Side-chain changes in a minibinder for a MaoC-like protein

The target was a MaoC-like protein from Peptoniphilus.

Target sequence: MRLNKDDEVVYERIFTEKDLKDYATNANFWGKHHEIPNDRGEYLLQGLLTASLTNKIGGDYDILMYRMEFDFLKKAYTGRKLKCVNVVDSLINKGGKNFIDIISDVYDENGDHLLHGFLRGILLD

Starting binder sequence: STIRDLLGLKPNEAIFELTIEGPDDNGDDLIVEAVSLLIHNPKTGEVDIEIKELIIKGKKKKKARQLVLAASRLNAANTFS

Every structure and binding effect described here was predicted by computation, not measured.

The first design changed Pro23 in the binder's first strand to phenylalanine, and Pro23Phe was predicted to be neutral. Proline only grazed target Phe72, whereas the new ring lay against target Phe72, Leu73, Lys74 and Lys75. Binder Thr2 meanwhile lost contact with target Lys97. The broader contact brought no net advantage, and proline stayed.

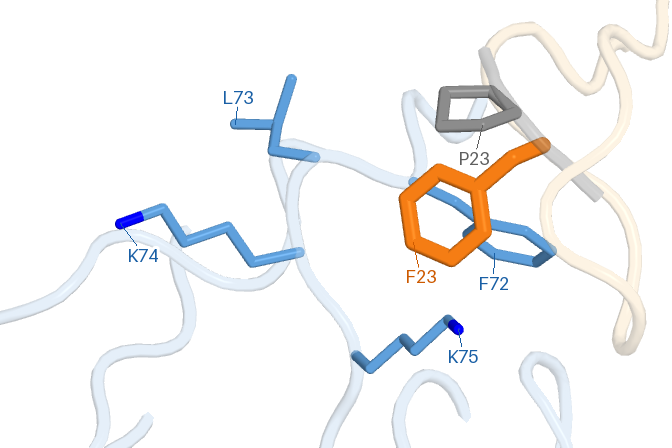
Pro23Phe beside target Phe72, Leu73, Lys74 and Lys75, with the old side chain gray, the new one orange and target residues blue. In every panel, a dashed line is a polar contact in that particular model; the text counts only contacts that most of the models share.

Glu21Phe, on the same strand, also left predicted binding about the same. Both residues formed backbone hydrogen bonds with target Phe70 and Phe72. The ring rested against target Asp71 and removed a negative charge from beside it, but relieving that repulsion was apparently not enough, and the change was dropped.

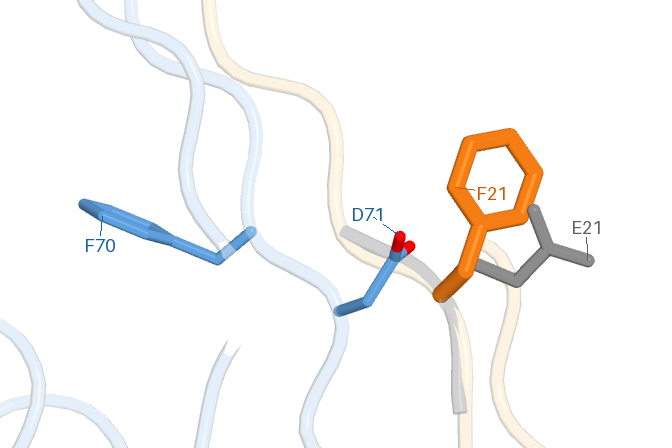
Glu21Phe with target Phe70 and Asp71.

The strand changes Glu17Met and Leu18Phe together were predicted to weaken binding. Binder Glu17 had formed a salt bridge with target Arg67, and Leu18 had touched target Met68 and Phe70. The altered binder could not be placed reliably on the target, so its contacts were unknown. Neither change could be blamed alone, and neither was kept.

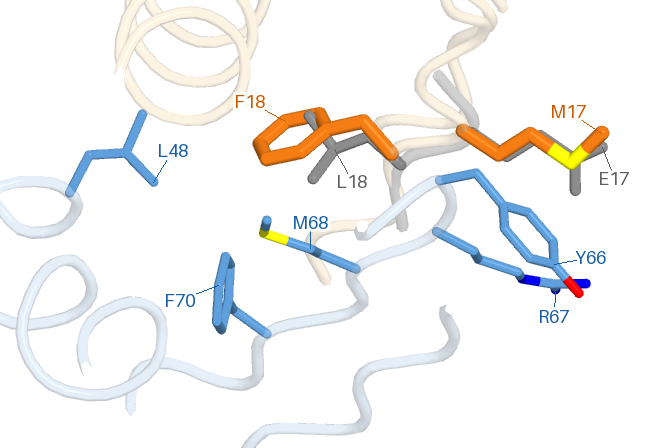
Glu17Met and Leu18Phe with target Leu48, Tyr66, Arg67, Met68 and Phe70.

For Ala70Leu, in the binder's second helix, the predicted effect was neutral. Leucine settled against target Tyr23, Ala27 and Leu48, which alanine had scarcely reached, and binder Lys63 gained a hydrogen bond to the backbone of target Trp30. The site seemed to accept a larger nonpolar group without rewarding it, and alanine remained.

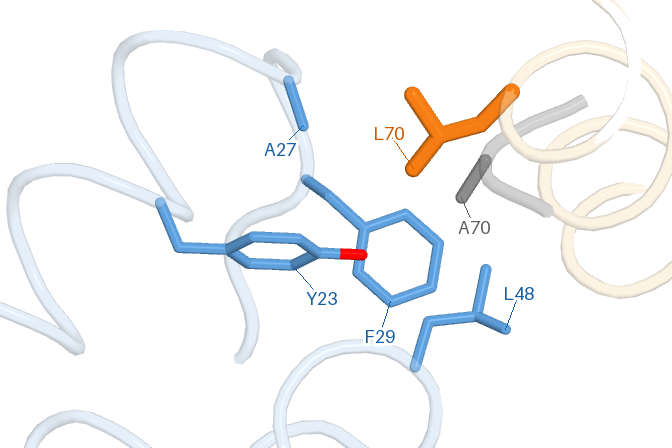
Ala70Leu among target Tyr23, Ala27, Phe29 and Leu48.

Leu18Ile, back in the first strand, was predicted to be deleterious and was discarded. Leucine had met target Met68 and Phe70, but its isomer yielded no dependable model of the complex. Isoleucine is similarly nonpolar and branches closer to the backbone; without new contacts to compare, the cause of the loss remained unclear.

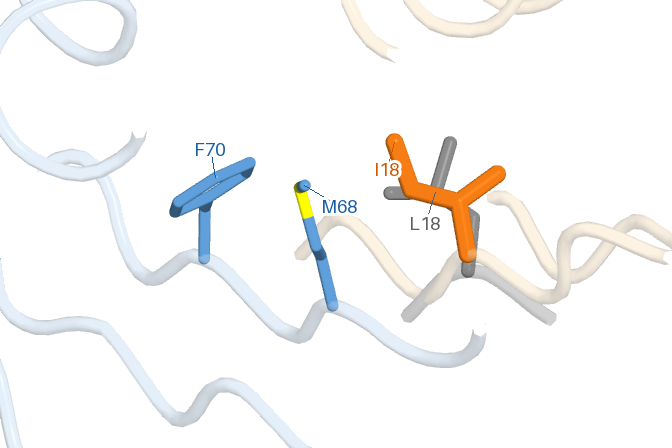
Leu18Ile with target Met68 and Phe70.

Phe16Leu, on the same strand, was predicted to strengthen binding greatly. Phenylalanine had contacted only target Met68, while leucine fitted against Tyr66, Arg67 and Met68, suggesting that the smaller side chain sat better along the target's strand. Binder Leu74 also reached target Asn55, and binder Asn78 hydrogen-bonded to that residue's backbone. Although binder Thr2 lost target Lys97 and binder Leu18 lost target Phe70, this became the best design so far.

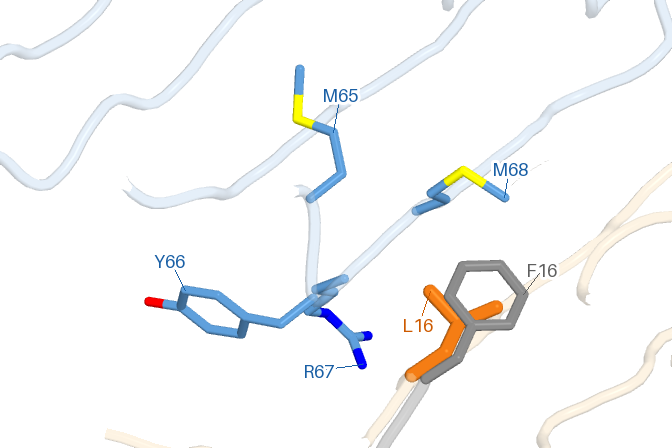
Phe16Leu beside target Met65, Tyr66, Arg67 and Met68.

Added to that design, Glu21Arg had a positive predicted effect and was carried forward. The backbone hydrogen bonds to target Phe70 and Phe72 persisted. Where glutamate had placed a like charge near target Asp71, arginine lay against that residue and formed salt bridges with both it and target Glu69. Since uncharged phenylalanine had been neutral here, the gain probably came from supplying an opposite charge.

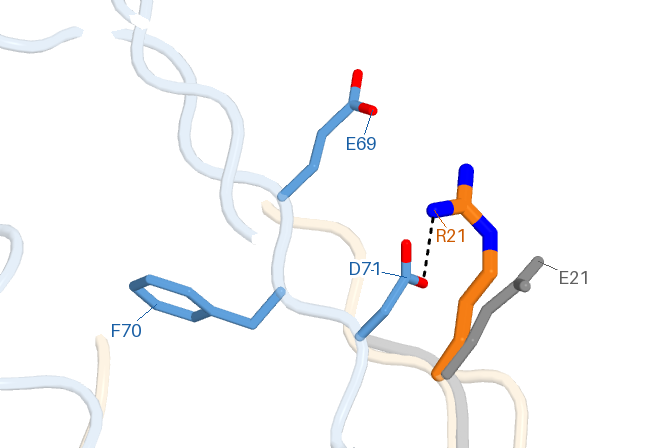
Glu21Arg with target Glu69, Phe70 and Asp71.

The next design combined the reversal Leu16Phe with Arg65Leu in the second helix, and the predicted effect was negative. Binder residue 16 again touched only target Met68, binder Thr79 lost target Leu64, and binder Asn78 traded its hydrogen bond to the backbone of target Asn55 for one to the side chain. Binder position 65 made no consistent target contact in either form. The returning ring was thus the likelier cause, though Arg65Leu was not tested alone. Both changes were dropped.

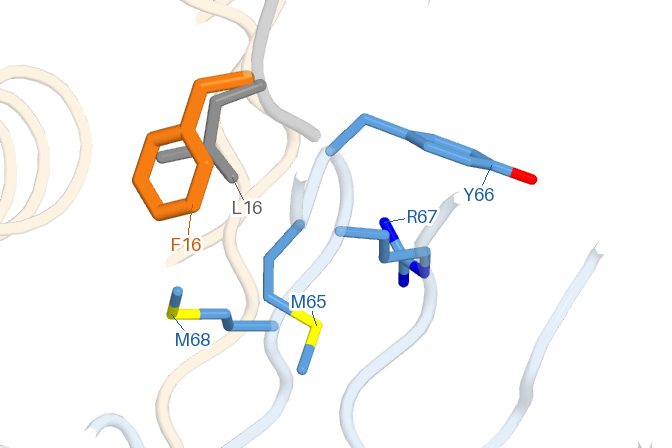
Leu16Phe beside target Met65, Tyr66, Arg67 and Met68.

Lys63Leu and Leu74Met, both in the second helix, were together predicted to be beneficial. Lysine had made no lasting contact, but leucine found target Phe29. Methionine kept its predecessor's contacts with target Ser52 and Asn55 and extended to target Met68 and Phe70. Either added nonpolar contact could have accounted for the gain, which came despite the loss of binder Arg21's salt bridge to target Glu69. The pair joined the best design so far.

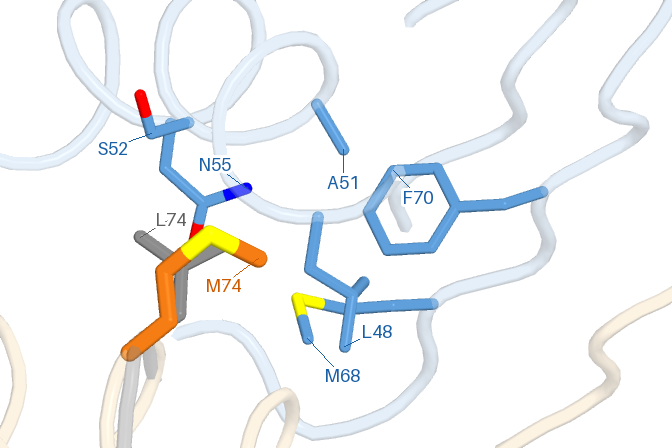
Leu74Met among target Leu48, Ala51, Ser52, Asn55, Met68 and Phe70.

Ile3Phe in the first helix, with Leu67Met in the second, made no appreciable difference to predicted binding. Phenylalanine touched target Tyr66 and Ile122, as isoleucine had. Methionine retained target Phe29 and Leu48 and added Phe72, while binder Gln66 gained a hydrogen bond to the backbone of target Asn28. However, binder Ala71 and Asn75 lost contact with target Leu48 and Met68, respectively. Gains and losses may have cancelled, and the pair was set aside.

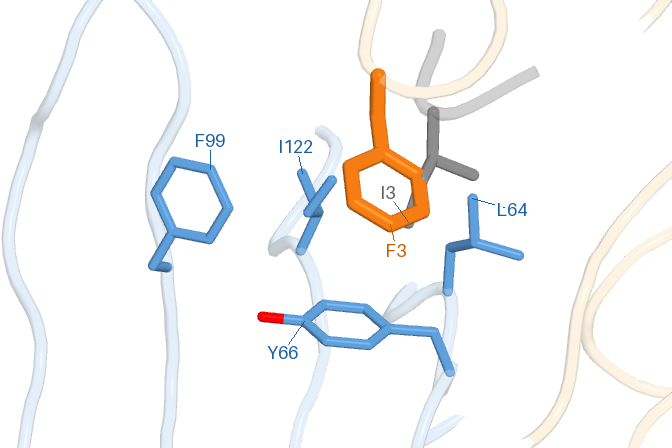
Ile3Phe with target Leu64, Tyr66, Phe99 and Ile122.

The strand change Leu18Val was predicted to be neutral and was not retained. The shorter valine only brushed target Met68, where leucine had made fuller contact, and binder Ala70 picked up target Leu48. Valine branches like isoleucine, so branching alone seemed a poor explanation for the Leu18Ile result, although the two changes were made in different backgrounds.

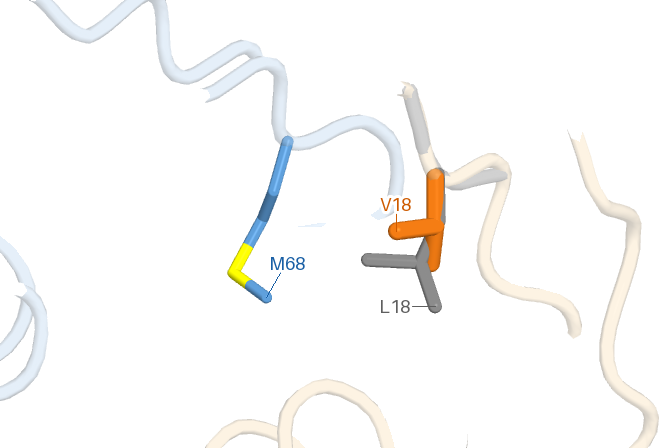
Leu18Val beside target Met68.

With Glu17Asn and Arg21Lys in the first strand, predicted binding was essentially unchanged. Asparagine replaced the salt bridge to target Arg67 with a hydrogen bond, lysine preserved the salt bridge to target Asp71, and both kept their backbone pairing. Either positive residue appeared able to serve at binder position 21, but Glu17 and Arg21 stayed.

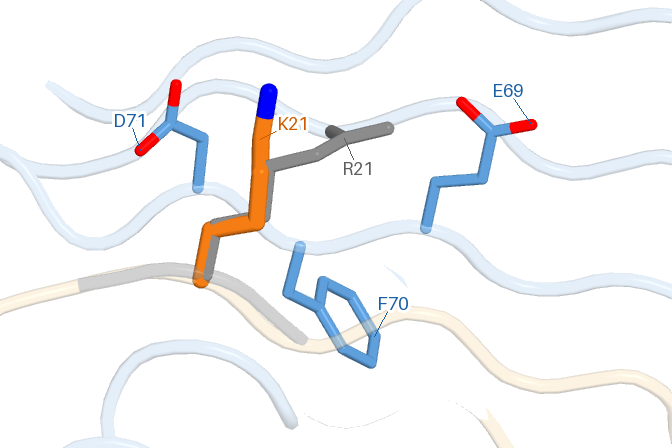
Arg21Lys with target Glu69, Phe70 and Asp71.

Met74Phe, in the second helix, was predicted to weaken binding. The ring still met target Ser52 and Asn55 but not Met68 or Phe70, and binder Asn75 also lost target Met68. A flexible, unbranched chain seemed able to reach a nonpolar surface that both leucine and phenylalanine missed. Methionine was kept.

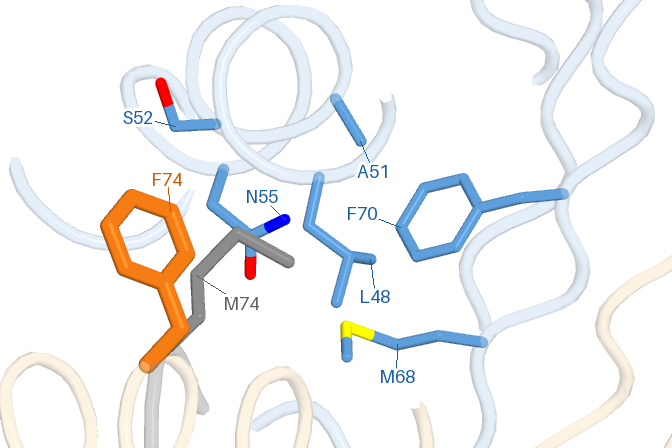
Met74Phe among target Leu48, Ala51, Ser52, Asn55, Met68 and Phe70.

The predicted effect of Glu17Asp was neutral. Though shorter, aspartate kept the salt bridge to target Arg67 and the strand's backbone hydrogen bonds to target Tyr66 and Met68. The length of the acid appeared to matter little, and glutamate remained.

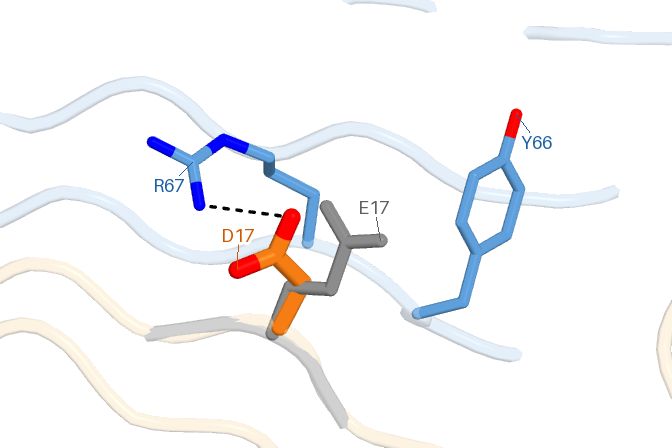
Glu17Asp with target Tyr66 and Arg67.

Glu17Gln was likewise predicted to be neutral and was not adopted. Glutamine held the same backbone hydrogen bonds and still lay against target Arg67, but could not form the salt bridge. That charge pair therefore seemed to contribute little, as is common when water competes for the charged groups.

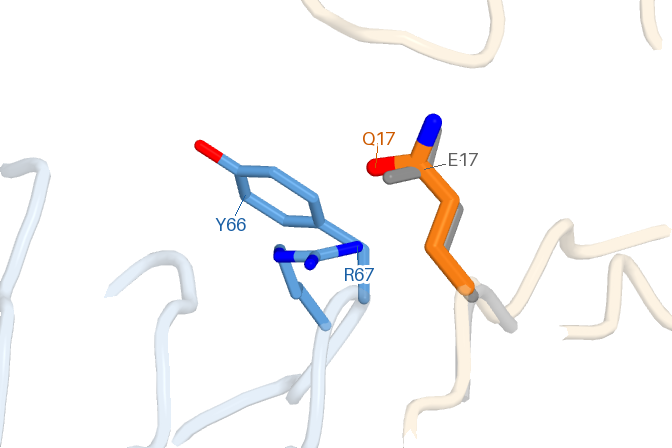
Glu17Gln with target Tyr66 and Arg67.

Ala70Lys and Ala71Glu, neighbours in the second helix, were predicted to be strongly deleterious as a pair. The alanines had rested against target Phe29 and Leu48, respectively, and no trustworthy arrangement of the complex emerged after their replacement. Long, charged side chains probably suited this nonpolar patch poorly, though their separate effects were unknown. Both alanines were retained.

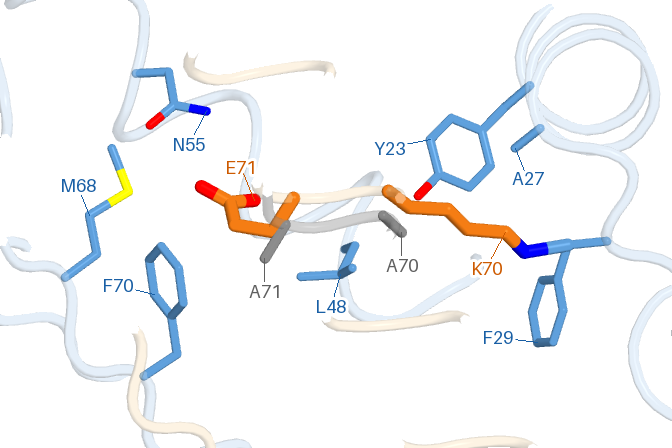
Ala70Lys and Ala71Glu with target Tyr23, Ala27, Phe29, Leu48, Asn55, Met68 and Phe70.

Glu17Phe, in the first strand, was predicted neither to strengthen nor to weaken binding, and was not kept. The ring gave up the salt bridge and lay against target Tyr66 and Arg67, while the backbone hydrogen bonds to target Tyr66 and Met68 survived. This position seemed to contribute chiefly through its backbone.

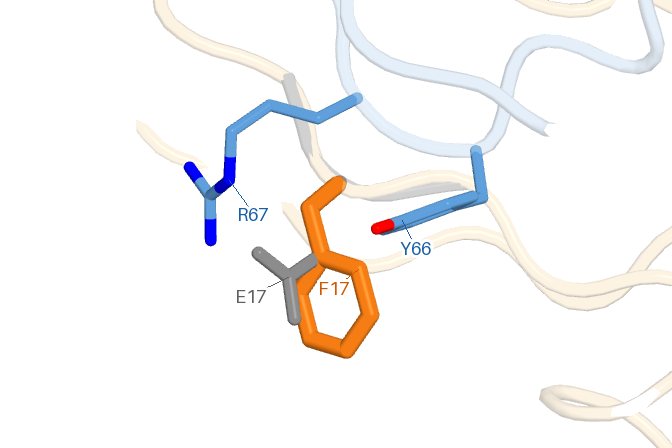
Glu17Phe with target Tyr66 and Arg67.

The best design overall carried Phe16Leu, Glu21Arg, Lys63Leu and Leu74Met. Its interface was modelled with confidence, and its predicted binding was far better than that of the starting design.

Final binder sequence: STIRDLLGLKPNEAILELTIRGPDDNGDDLIVEAVSLLIHNPKTGEVDIEIKELIIKGKKKKLARQLVLAASRMNAANTFS

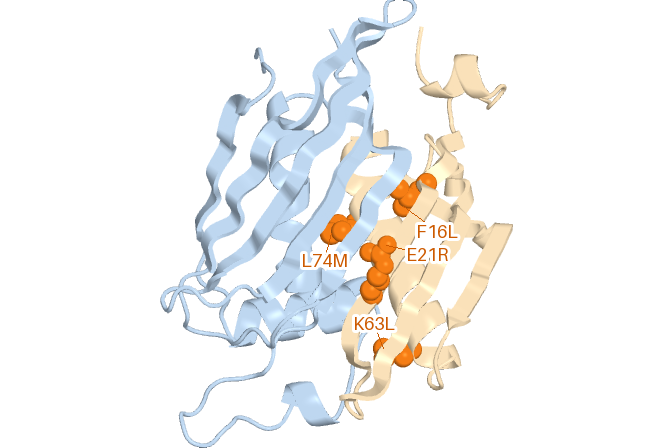
The whole final complex, with the target pale blue, the binder pale orange and the side chains that differ from the start as orange spheres.

For this target, the predictions favored a binder strand whose residues 17, 19 and 21 paired through the backbone with target Tyr66, Met68, Phe70 and Phe72. Along that binder strand, they preferred leucine to phenylalanine at position 16 and a positive side chain at 21, facing target Asp71. Binder position 17 accepted acidic, amide and aromatic residues. Leucine was the safe choice at 18, where valine was tolerated but isoleucine fared worse, as did phenylalanine combined with Glu17Met.

On the binder's second helix, the predictions favored a nonpolar face toward target Phe29 and Leu48, formed by Leu63, Leu67, Ala70 and Ala71, together with a flexible Met74 reaching target Met68 and Phe70. They argued against phenylalanine at binder position 74 and against charging positions 70 and 71 together. Extra bulk at binder position 23 or 70 added contact without a predicted benefit, so matching shape and charge appeared to matter more than simply touching more of the target.